The most distinctive residue of this site is an aspartate on a target strand, an acidic side chain ringed by small residues and a cysteine. The target is a DUF1540 domain-containing protein from Eubacteriales, and the binder is an antibody Fv. Every structure here is modelled, and every verdict on binding is computed from those models; nothing is measured.

Target sequence: MTNLSCSAETCIHNSDKCCCKGEILVDGANAKCCSETCCASFDERVQGCCTNEYETPCHALSVECEAESCVFNESRKCTAKEISIAGHGAKNANHTECASYRSR

Starting binder, heavy chain then light chain: VH: EVQLVESGGDLVKPGGSLKLSCAASGFTFSNSAMSWVRQTPDKRLEWVATIKQYKNITYYPDTVKGRFTISRDNAKNTLYLQMSSLKSEDTAMYYCTRLYSVYPETYAGMDYWGQGTSVTVSS VL: NIMMTQSPSSLAVSAGEKVTMNCKSSQSLFWSFGGKNKLAWYQQKPGQSPKLLIYWASTRYSGVPDRFTGSGSGTDFTLTISSVQTEDLAVYYCHQTDLLKGMTFGGGTKLEIK

Numbering runs sequentially along each chain. The aspartate is target Asp27. In the starting model, heavy-chain CDR-H2 gathers around it: Lys52 forms salt bridges with Asp27 and Glu66, Tyr54 hydrogen-bonds to Asp27, and Lys55 reaches the backbone of the loop at Ser35 and Thr37, and of Asn94 and Thr96. CDR-H3 lies near target Lys21 and Ala40, while the light chain covers the strand residues beside Glu23 and the area around Arg76. Each candidate below carries two mutations and is compared with the reference, the best design so far.

## Candidate 1: heavy-chain 105, light-chain 34

The mutations are tyrosine in place of heavy-chain Glu105 (CDR-H3) and arginine in place of light-chain Gly34 (CDR-L1). Glu105 forms a salt bridge with target Lys21 and lies against Leu25, Ala40 and Ser41; Gly34 has no steady contact.

With both mutations, predicted affinity for the target will probably increase, and the pair becomes the reference. Tyr105 now rests on Ala40 and Ala93, and its side chain hydrogen-bonds to the backbone of Ala93. Arg34 sits near Lys21, a like charge. An uncharged, larger side chain may suit the small alanines better than glutamate, though the pair does not isolate this.

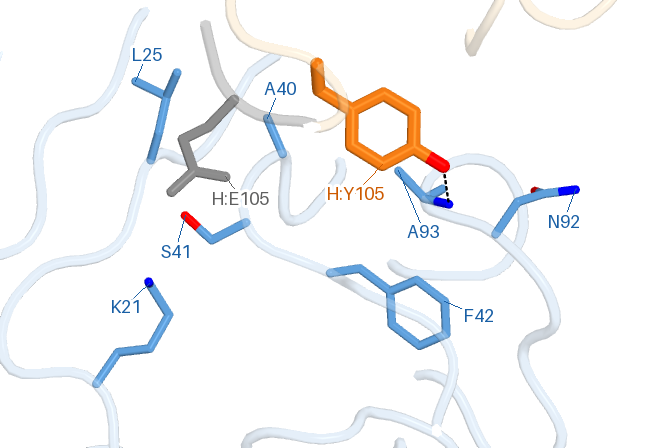
Tyrosine in place of heavy-chain Glu105, near target Lys21, Ala40 and Ala93; the old side chain is gray, the new one orange and the target's residues blue. Only one of the repeated predictions is pictured each time, with dashes for its possible hydrogen bonds; the text follows the consensus of the predictions, so the two can differ.

## Candidate 2: heavy-chain 57 and 105

Here methionine replaces both heavy-chain Ile57 (CDR-H2) and Tyr105. Ile57 packs against target Asp27 and Gly28; Tyr105 has the alanine contacts just described.

Relative to the reference, the pair is predicted to strongly disfavor complex formation with the target, so it is dropped. The model gives no reliable placement for either methionine, so the contacts cannot say which one costs more.

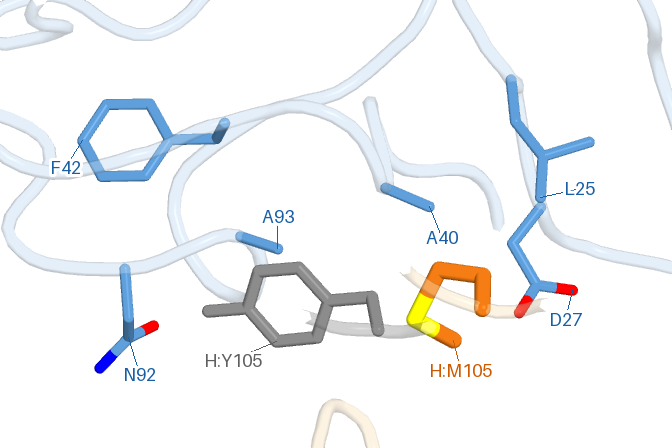
Methionine in place of heavy-chain Tyr105, with target Ala40, Phe42 and Ala93 among the residues drawn.

## Candidate 3: heavy-chain 57 and 99

Methionine again replaces heavy-chain Ile57, this time with phenylalanine in place of Leu99 in CDR-H3. Ile57 touches Asp27 and Gly28; Leu99 has no steady target contact.

If the binder takes on these mutations, its engagement with the target is predicted to be enhanced, and both are carried forward. Met57 keeps the contacts of Ile57, and Phe99 still touches nothing on the target. Light-chain Lys101 no longer crowds target Arg76, so reduced charge repulsion may contribute. Methionine at 57 is evidently not ruled out by the previous result.

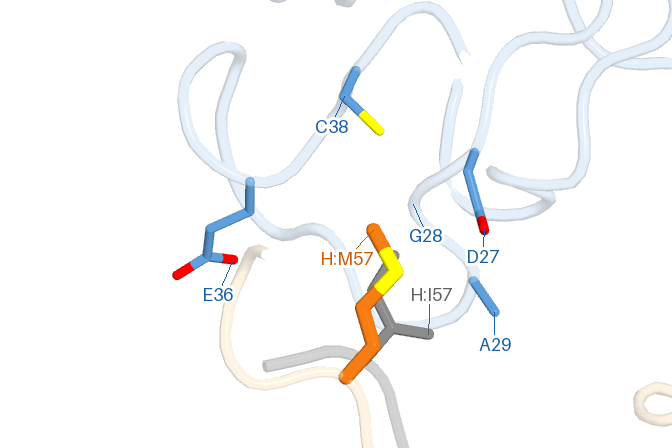
Methionine in place of heavy-chain Ile57, beside target Asp27 and Gly28.

## Candidate 4: light-chain 33 and 34

Tyrosine replaces both light-chain Phe33 and Arg34 in CDR-L1. Phe33 packs against target Glu23, Ile24 and Glu64; Arg34 has no steady contact in this reference.

Predicted effect on affinity: strongly detrimental, and the reference stands. Neither tyrosine is placed with confidence. One possible cost is the polar hydroxyl that tyrosine brings where Phe33 met the apolar Ile24, but the loss of Arg34's charge comes with it.

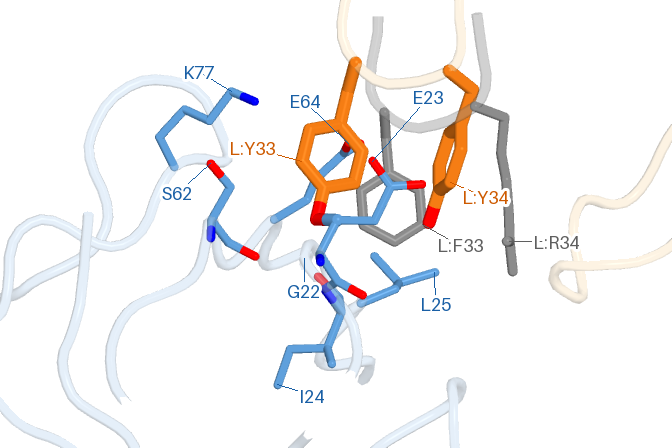
Tyrosine in place of light-chain Phe33 and Arg34, near target Glu23, Ile24 and Glu64.

## Candidate 5: heavy-chain 52, light-chain 31

Now it is arginine in place of heavy-chain Lys52, with tyrosine in place of light-chain Trp31 (CDR-L1), that is being evaluated. Lys52 forms salt bridges with target Asp27 and Glu66; Trp31 hydrogen-bonds to Glu64 and packs against it.

The result is predicted to be a much looser binder of the target than the reference, and it is set aside. Yet Arg52 keeps both salt bridges, and Tyr31 keeps its hydrogen bond. The losses are next door: Tyr54 gives up its hydrogen bond to Asp27, and Tyr105 its bond to the backbone of Ala93. The bulkier arginine may disturb its neighbors, but this remains a guess.

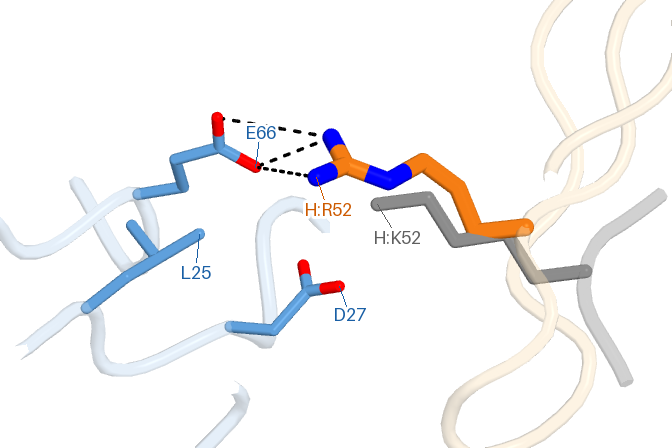
Arginine in place of heavy-chain Lys52, facing target Asp27 and Glu66.

## Candidate 6: heavy-chain 54, light-chain 33

Arginine replaces both heavy-chain Tyr54 (CDR-H2) and light-chain Phe33. Tyr54 hydrogen-bonds to target Asp27 and packs against Asp27, Cys38 and Asn94; Phe33 covers Glu23, Ile24 and Glu64.

Scoring this pair suggests much poorer predicted binding to the target, and the reference is kept. Neither arginine settles into a dependable position. Both mutations trade an aromatic ring for a charged chain, which plausibly costs packing even with acidic residues nearby.

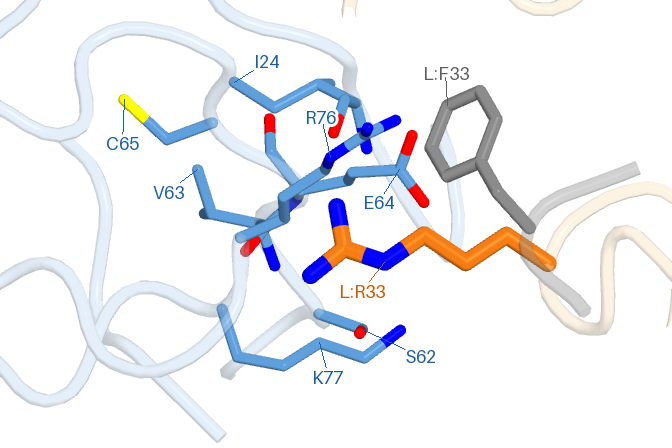
Arginine in place of light-chain Phe33, laid onto the earlier design's pose, near target Ile24, Glu64 and Lys77.

## Candidate 7: heavy-chain 55, light-chain 100

The mutations are arginine in place of heavy-chain Lys55 (CDR-H2) and isoleucine in place of light-chain Leu100 (CDR-L3). The Lys55 side chain hydrogen-bonds to the backbone of target Ser35, Thr37, Asn94 and Thr96; Leu100 packs against Glu66 and Arg76.

With these two changes, predicted affinity for the target will probably decrease, and by a large margin. The reference is unchanged. Neither new residue has a trustworthy pose. Charge is preserved at 55 and apolar character at 100, so size or shape is the likelier problem, at one position or both.

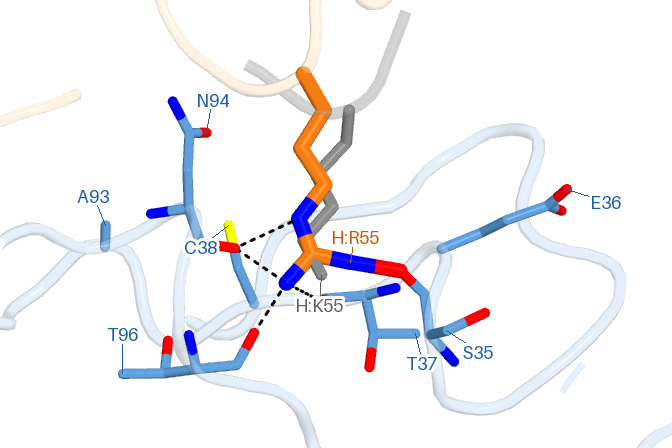
Arginine in place of heavy-chain Lys55, with target Ser35, Thr37, Asn94 and Thr96.

## Candidate 8: light-chain 33 and 100

Valine replaces light-chain Phe33, and histidine replaces light-chain Leu100. Phe33 still covers Glu23, Ile24 and Glu64, and Leu100 still lies on Glu66 and Arg76.

Relative to the reference, this pair is predicted to strongly disfavor complex formation with the target, and it goes no further. The model cannot place either residue reliably. Valine offers less apolar surface than phenylalanine, a likely cost, though histidine's share is unknown.

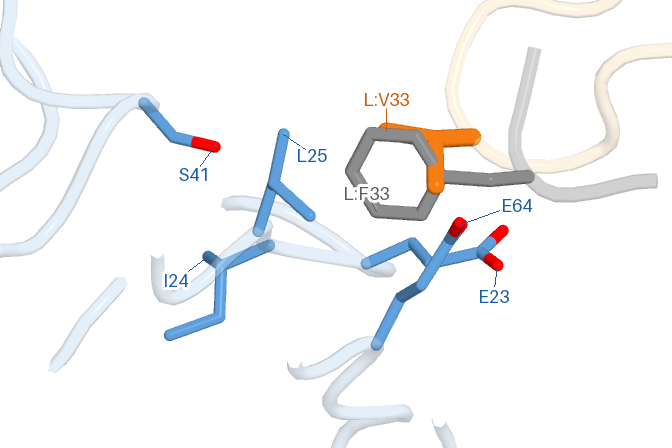
Valine in place of light-chain Phe33, near target Glu23, Ile24 and Glu64.

## Candidate 9: heavy-chain 59 and 108

Glutamine takes the place of heavy-chain Tyr59 (CDR-H2), and valine that of Ala108 (CDR-H3). In the current reference Tyr59 touches only target Ala29, and Ala108 has no steady contact.

If the binder takes on both, its engagement with the target is predicted to be enhanced, and they join the reference. Gln59 keeps the Ala29 contact, Val108 remains off the target, and Tyr54 gains packing on Ala93. These small changes do not fully explain the gain.

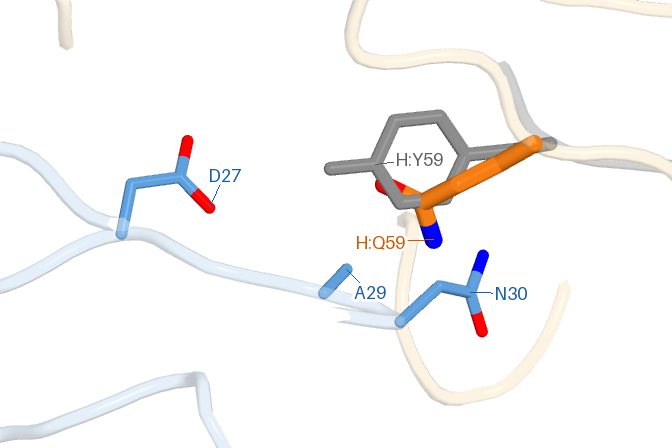
Glutamine in place of heavy-chain Tyr59, beside target Ala29 and Asn30.

## Candidate 10: heavy-chain 105 and 107

Methionine replaces heavy-chain Tyr105, and lysine replaces Tyr107, both in CDR-H3. Tyr105 packs against target Ala40, Phe42 and Ala93, and its side chain hydrogen-bonds to the backbone of Ala93; Tyr107 has no steady contact.

Predicted effect on affinity: beneficial, and both mutations are carried forward. Met105 keeps only Ala40, while Lys107 grazes Asp27, where opposite charges may help. Elsewhere, Tyr54 gains Ala40 and Tyr103 gains Lys21, but Trp31 loses its hydrogen bond to Glu64. Met57 and Met105 now coexist in a favored design, so their earlier poor showing together depends on context.

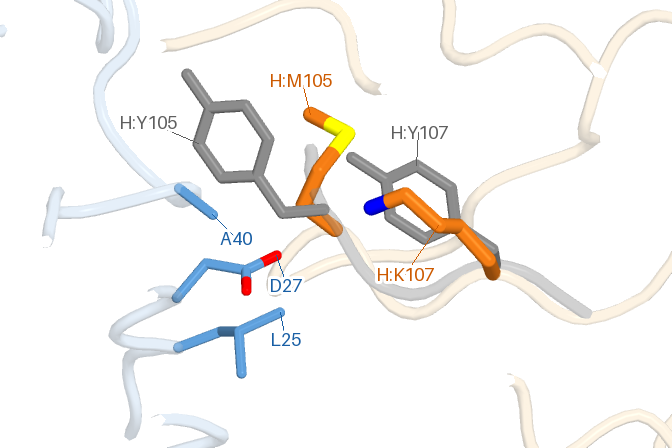
Methionine in place of heavy-chain Tyr105 and lysine in place of Tyr107, with the old binder laid onto the new pose, near target Asp27 and Ala40.

## Candidate 11: heavy-chain 53 and 54

It is asparagine in place of heavy-chain Gln53, with histidine in place of Tyr54, that is being evaluated. Gln53 only brushes target Asn94. Tyr54 hydrogen-bonds to Asp27 and packs against Asp27, Cys38, Ala40, Ala93 and Asn94.

The result is predicted to be a far looser binder of the target than the reference, which stays in place. Surprisingly, His54 retains the hydrogen bond and every packing contact except Asp27. Its smaller, more polar ring may fill the site less well, but the contacts do not account for so large a drop.

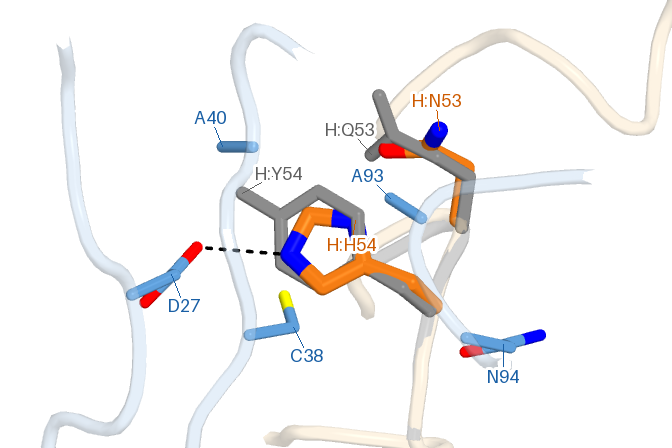
Histidine in place of heavy-chain Tyr54 and asparagine in place of Gln53, near target Asp27, Cys38 and Asn94.

## Candidate 12: heavy-chain 103, light-chain 34

Leucine replaces heavy-chain Tyr103 (CDR-H3), and tyrosine replaces light-chain Arg34. Tyr103 packs against target Lys21, Glu23 and Ser41, and its side chain hydrogen-bonds to the backbone of Glu23. Arg34 now forms salt bridges with Glu23 and Glu64.

Scoring the pair suggests much poorer predicted binding to the target, so neither is kept. Leu103 has no steady contact, and Tyr34 merely brushes Glu23. Leucine's side chain cannot hydrogen-bond and neutral tyrosine cannot form a salt bridge, so both probably give something up.

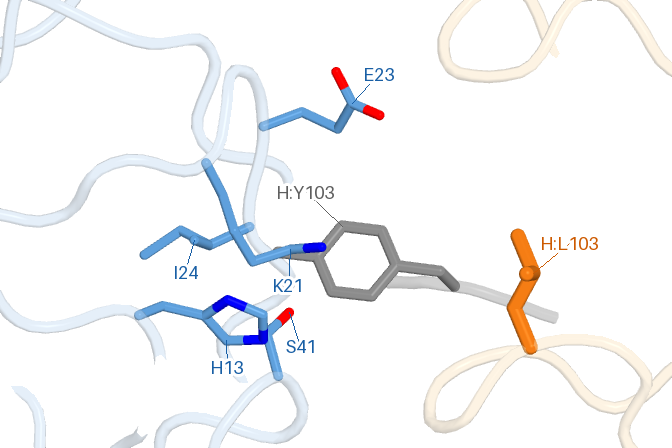
Leucine in place of heavy-chain Tyr103, near target Lys21, Glu23 and Ser41.

## Candidate 13: heavy-chain 54 and 59

Valine takes the place of heavy-chain Tyr54, and asparagine that of Gln59. Tyr54 has the same broad contacts around Asp27 as before; Gln59 only skims Ala29 and Asn30.

With this pair, predicted affinity for the target will probably decrease sharply, and the reference holds. No reliable pose emerges. Valine has neither an aromatic ring nor a side chain able to hydrogen-bond to Asp27, a plausible reason for much of the loss.

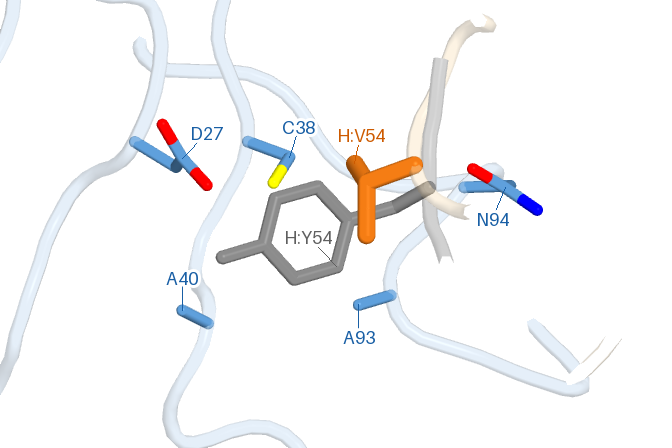
Valine in place of heavy-chain Tyr54, near target Asp27, Cys38, Ala40 and Ala93.

## Candidate 14: heavy-chain 54 and 57

Lysine replaces heavy-chain Tyr54, and isoleucine returns in place of Met57. Tyr54 holds its usual contacts with Asp27 and the small residues around it; Met57 packs against Asp27 and Gly28.

Relative to the reference, the pair is predicted to strongly disfavor complex formation with the target, and it is discarded. Neither side chain is placed confidently. Lysine could attract Asp27, but it lacks the aromatic surface of tyrosine, which may matter more.

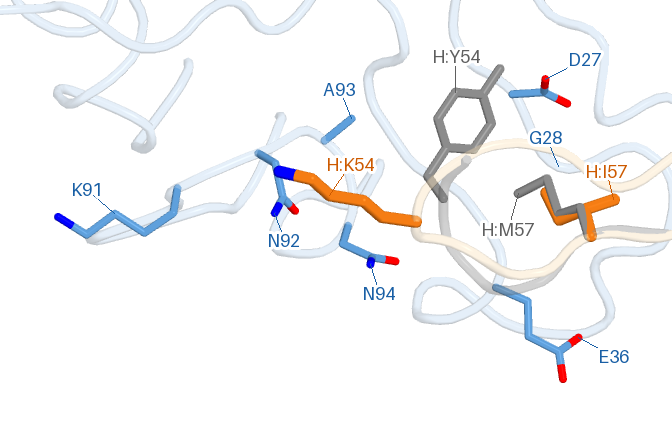
Lysine in place of heavy-chain Tyr54 and isoleucine in place of Met57, laid onto the earlier design's pose, near target Asp27, Gly28 and Asn94.

## Candidate 15: heavy-chain 55, light-chain 38

Threonine replaces heavy-chain Lys55, and tryptophan replaces light-chain Lys38 (CDR-L1). Lys55 makes its hydrogen bonds to the target backbone; Lys38 sits close to Arg76, a like charge.

If the binder takes on these mutations, its engagement with the target is predicted to be severely impaired, and the reference remains. Thr55 only grazes Asn94, and Trp38 only grazes Arg76. Tyr54 also loses its hydrogen bond to Asp27. Threonine is probably too short to replace lysine's reach; removing the like charge at 38 does not rescue the pair.

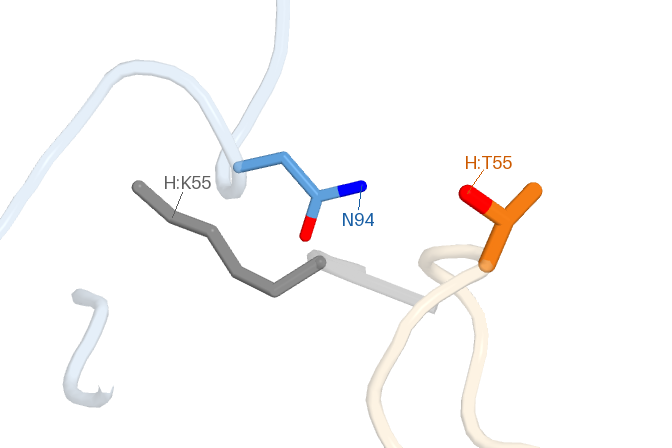
Threonine in place of heavy-chain Lys55, with the old binder laid onto the new pose, beside target Asn94.

## Candidate 16: heavy-chain 54 and 55

Lysine replaces heavy-chain Tyr54, and arginine replaces its neighbor Lys55. Between them, the old residues hold Asp27, Cys38 and Asn94 and hydrogen-bond to the backbone of Ser35, Thr37, Asn94 and Thr96.

Predicted effect on affinity: strongly detrimental, and the reference is retained. Neither residue finds a dependable pose. The pair removes the aromatic ring at 54 and the compact amine at 55 together, so their costs cannot be separated.

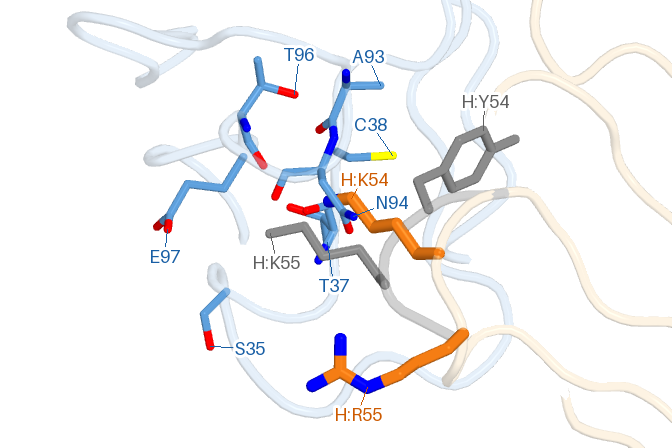
Lysine in place of heavy-chain Tyr54 and arginine in place of Lys55, laid onto the earlier design's pose, near target Thr37, Cys38 and Asn94.

## The best design and what the target wants

The best design is the reference set by candidate 10, predicted to bind far better than the start. It carries Met57, Gln59, Phe99, Met105, Lys107 and Val108 in the heavy chain, and Arg34 in the light chain.

Final binder, heavy chain then light chain: VH: EVQLVESGGDLVKPGGSLKLSCAASGFTFSNSAMSWVRQTPDKRLEWVATIKQYKNMTQYPDTVKGRFTISRDNAKNTLYLQMSSLKSEDTAMYYCTRFYSVYPMTKVGMDYWGQGTSVTVSS VL: NIMMTQSPSSLAVSAGEKVTMNCKSSQSLFWSFRGKNKLAWYQQKPGQSPKLLIYWASTRYSGVPDRFTGSGSGTDFTLTISSVQTEDLAVYYCHQTDLLKGMTFGGGTKLEIK

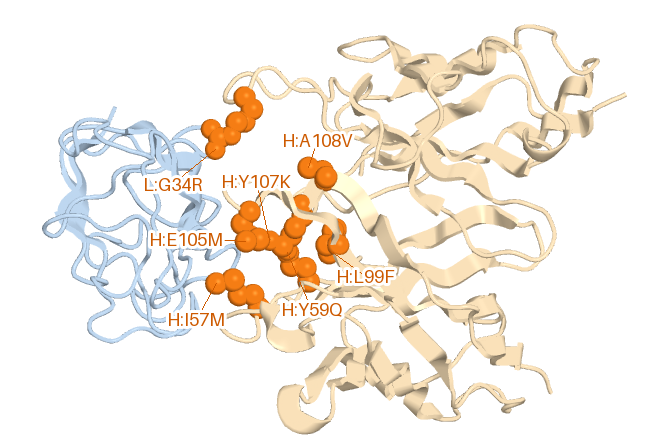
The whole final complex, with the target pale blue, the binder pale orange, and the side chains that differ from the start shown as orange spheres.

The predictions favor a heavy-chain center built on CDR-H2. Position 54 wants tyrosine, an aromatic that can also hydrogen-bond to target Asp27: arginine, histidine, valine and lysine all appear only in much weaker pairs. Position 55 wants lysine, whose side chain reaches the target backbone; arginine and threonine both fare badly there. Lysine at 52 pairs with Asp27 and Glu66, and the one arginine tried, though it keeps those salt bridges, belongs to a losing pair.

Around this center, the chemistry varies. Position 57 accepts methionine against Asp27 and Gly28, and position 59 accepts glutamine at the edge. Position 105 does well with an uncharged side chain over Ala40, and tyrosine at 103 bridges Lys21 and Glu23.

On the light chain, the predictions favor phenylalanine at 33, where tyrosine, arginine and valine all come with large losses, and leucine at 100 over isoleucine or histidine. Arginine at 34 suits the acidic Glu23 and Glu64, and tyrosine there appears only in losing pairs.

What to avoid, then, is giving up the ring at heavy-chain 54 or light-chain 33, or treating arginine as a free substitute for lysine in CDR-H2. Since every candidate changes two residues, each of these lessons is a strong hint, not an isolated effect.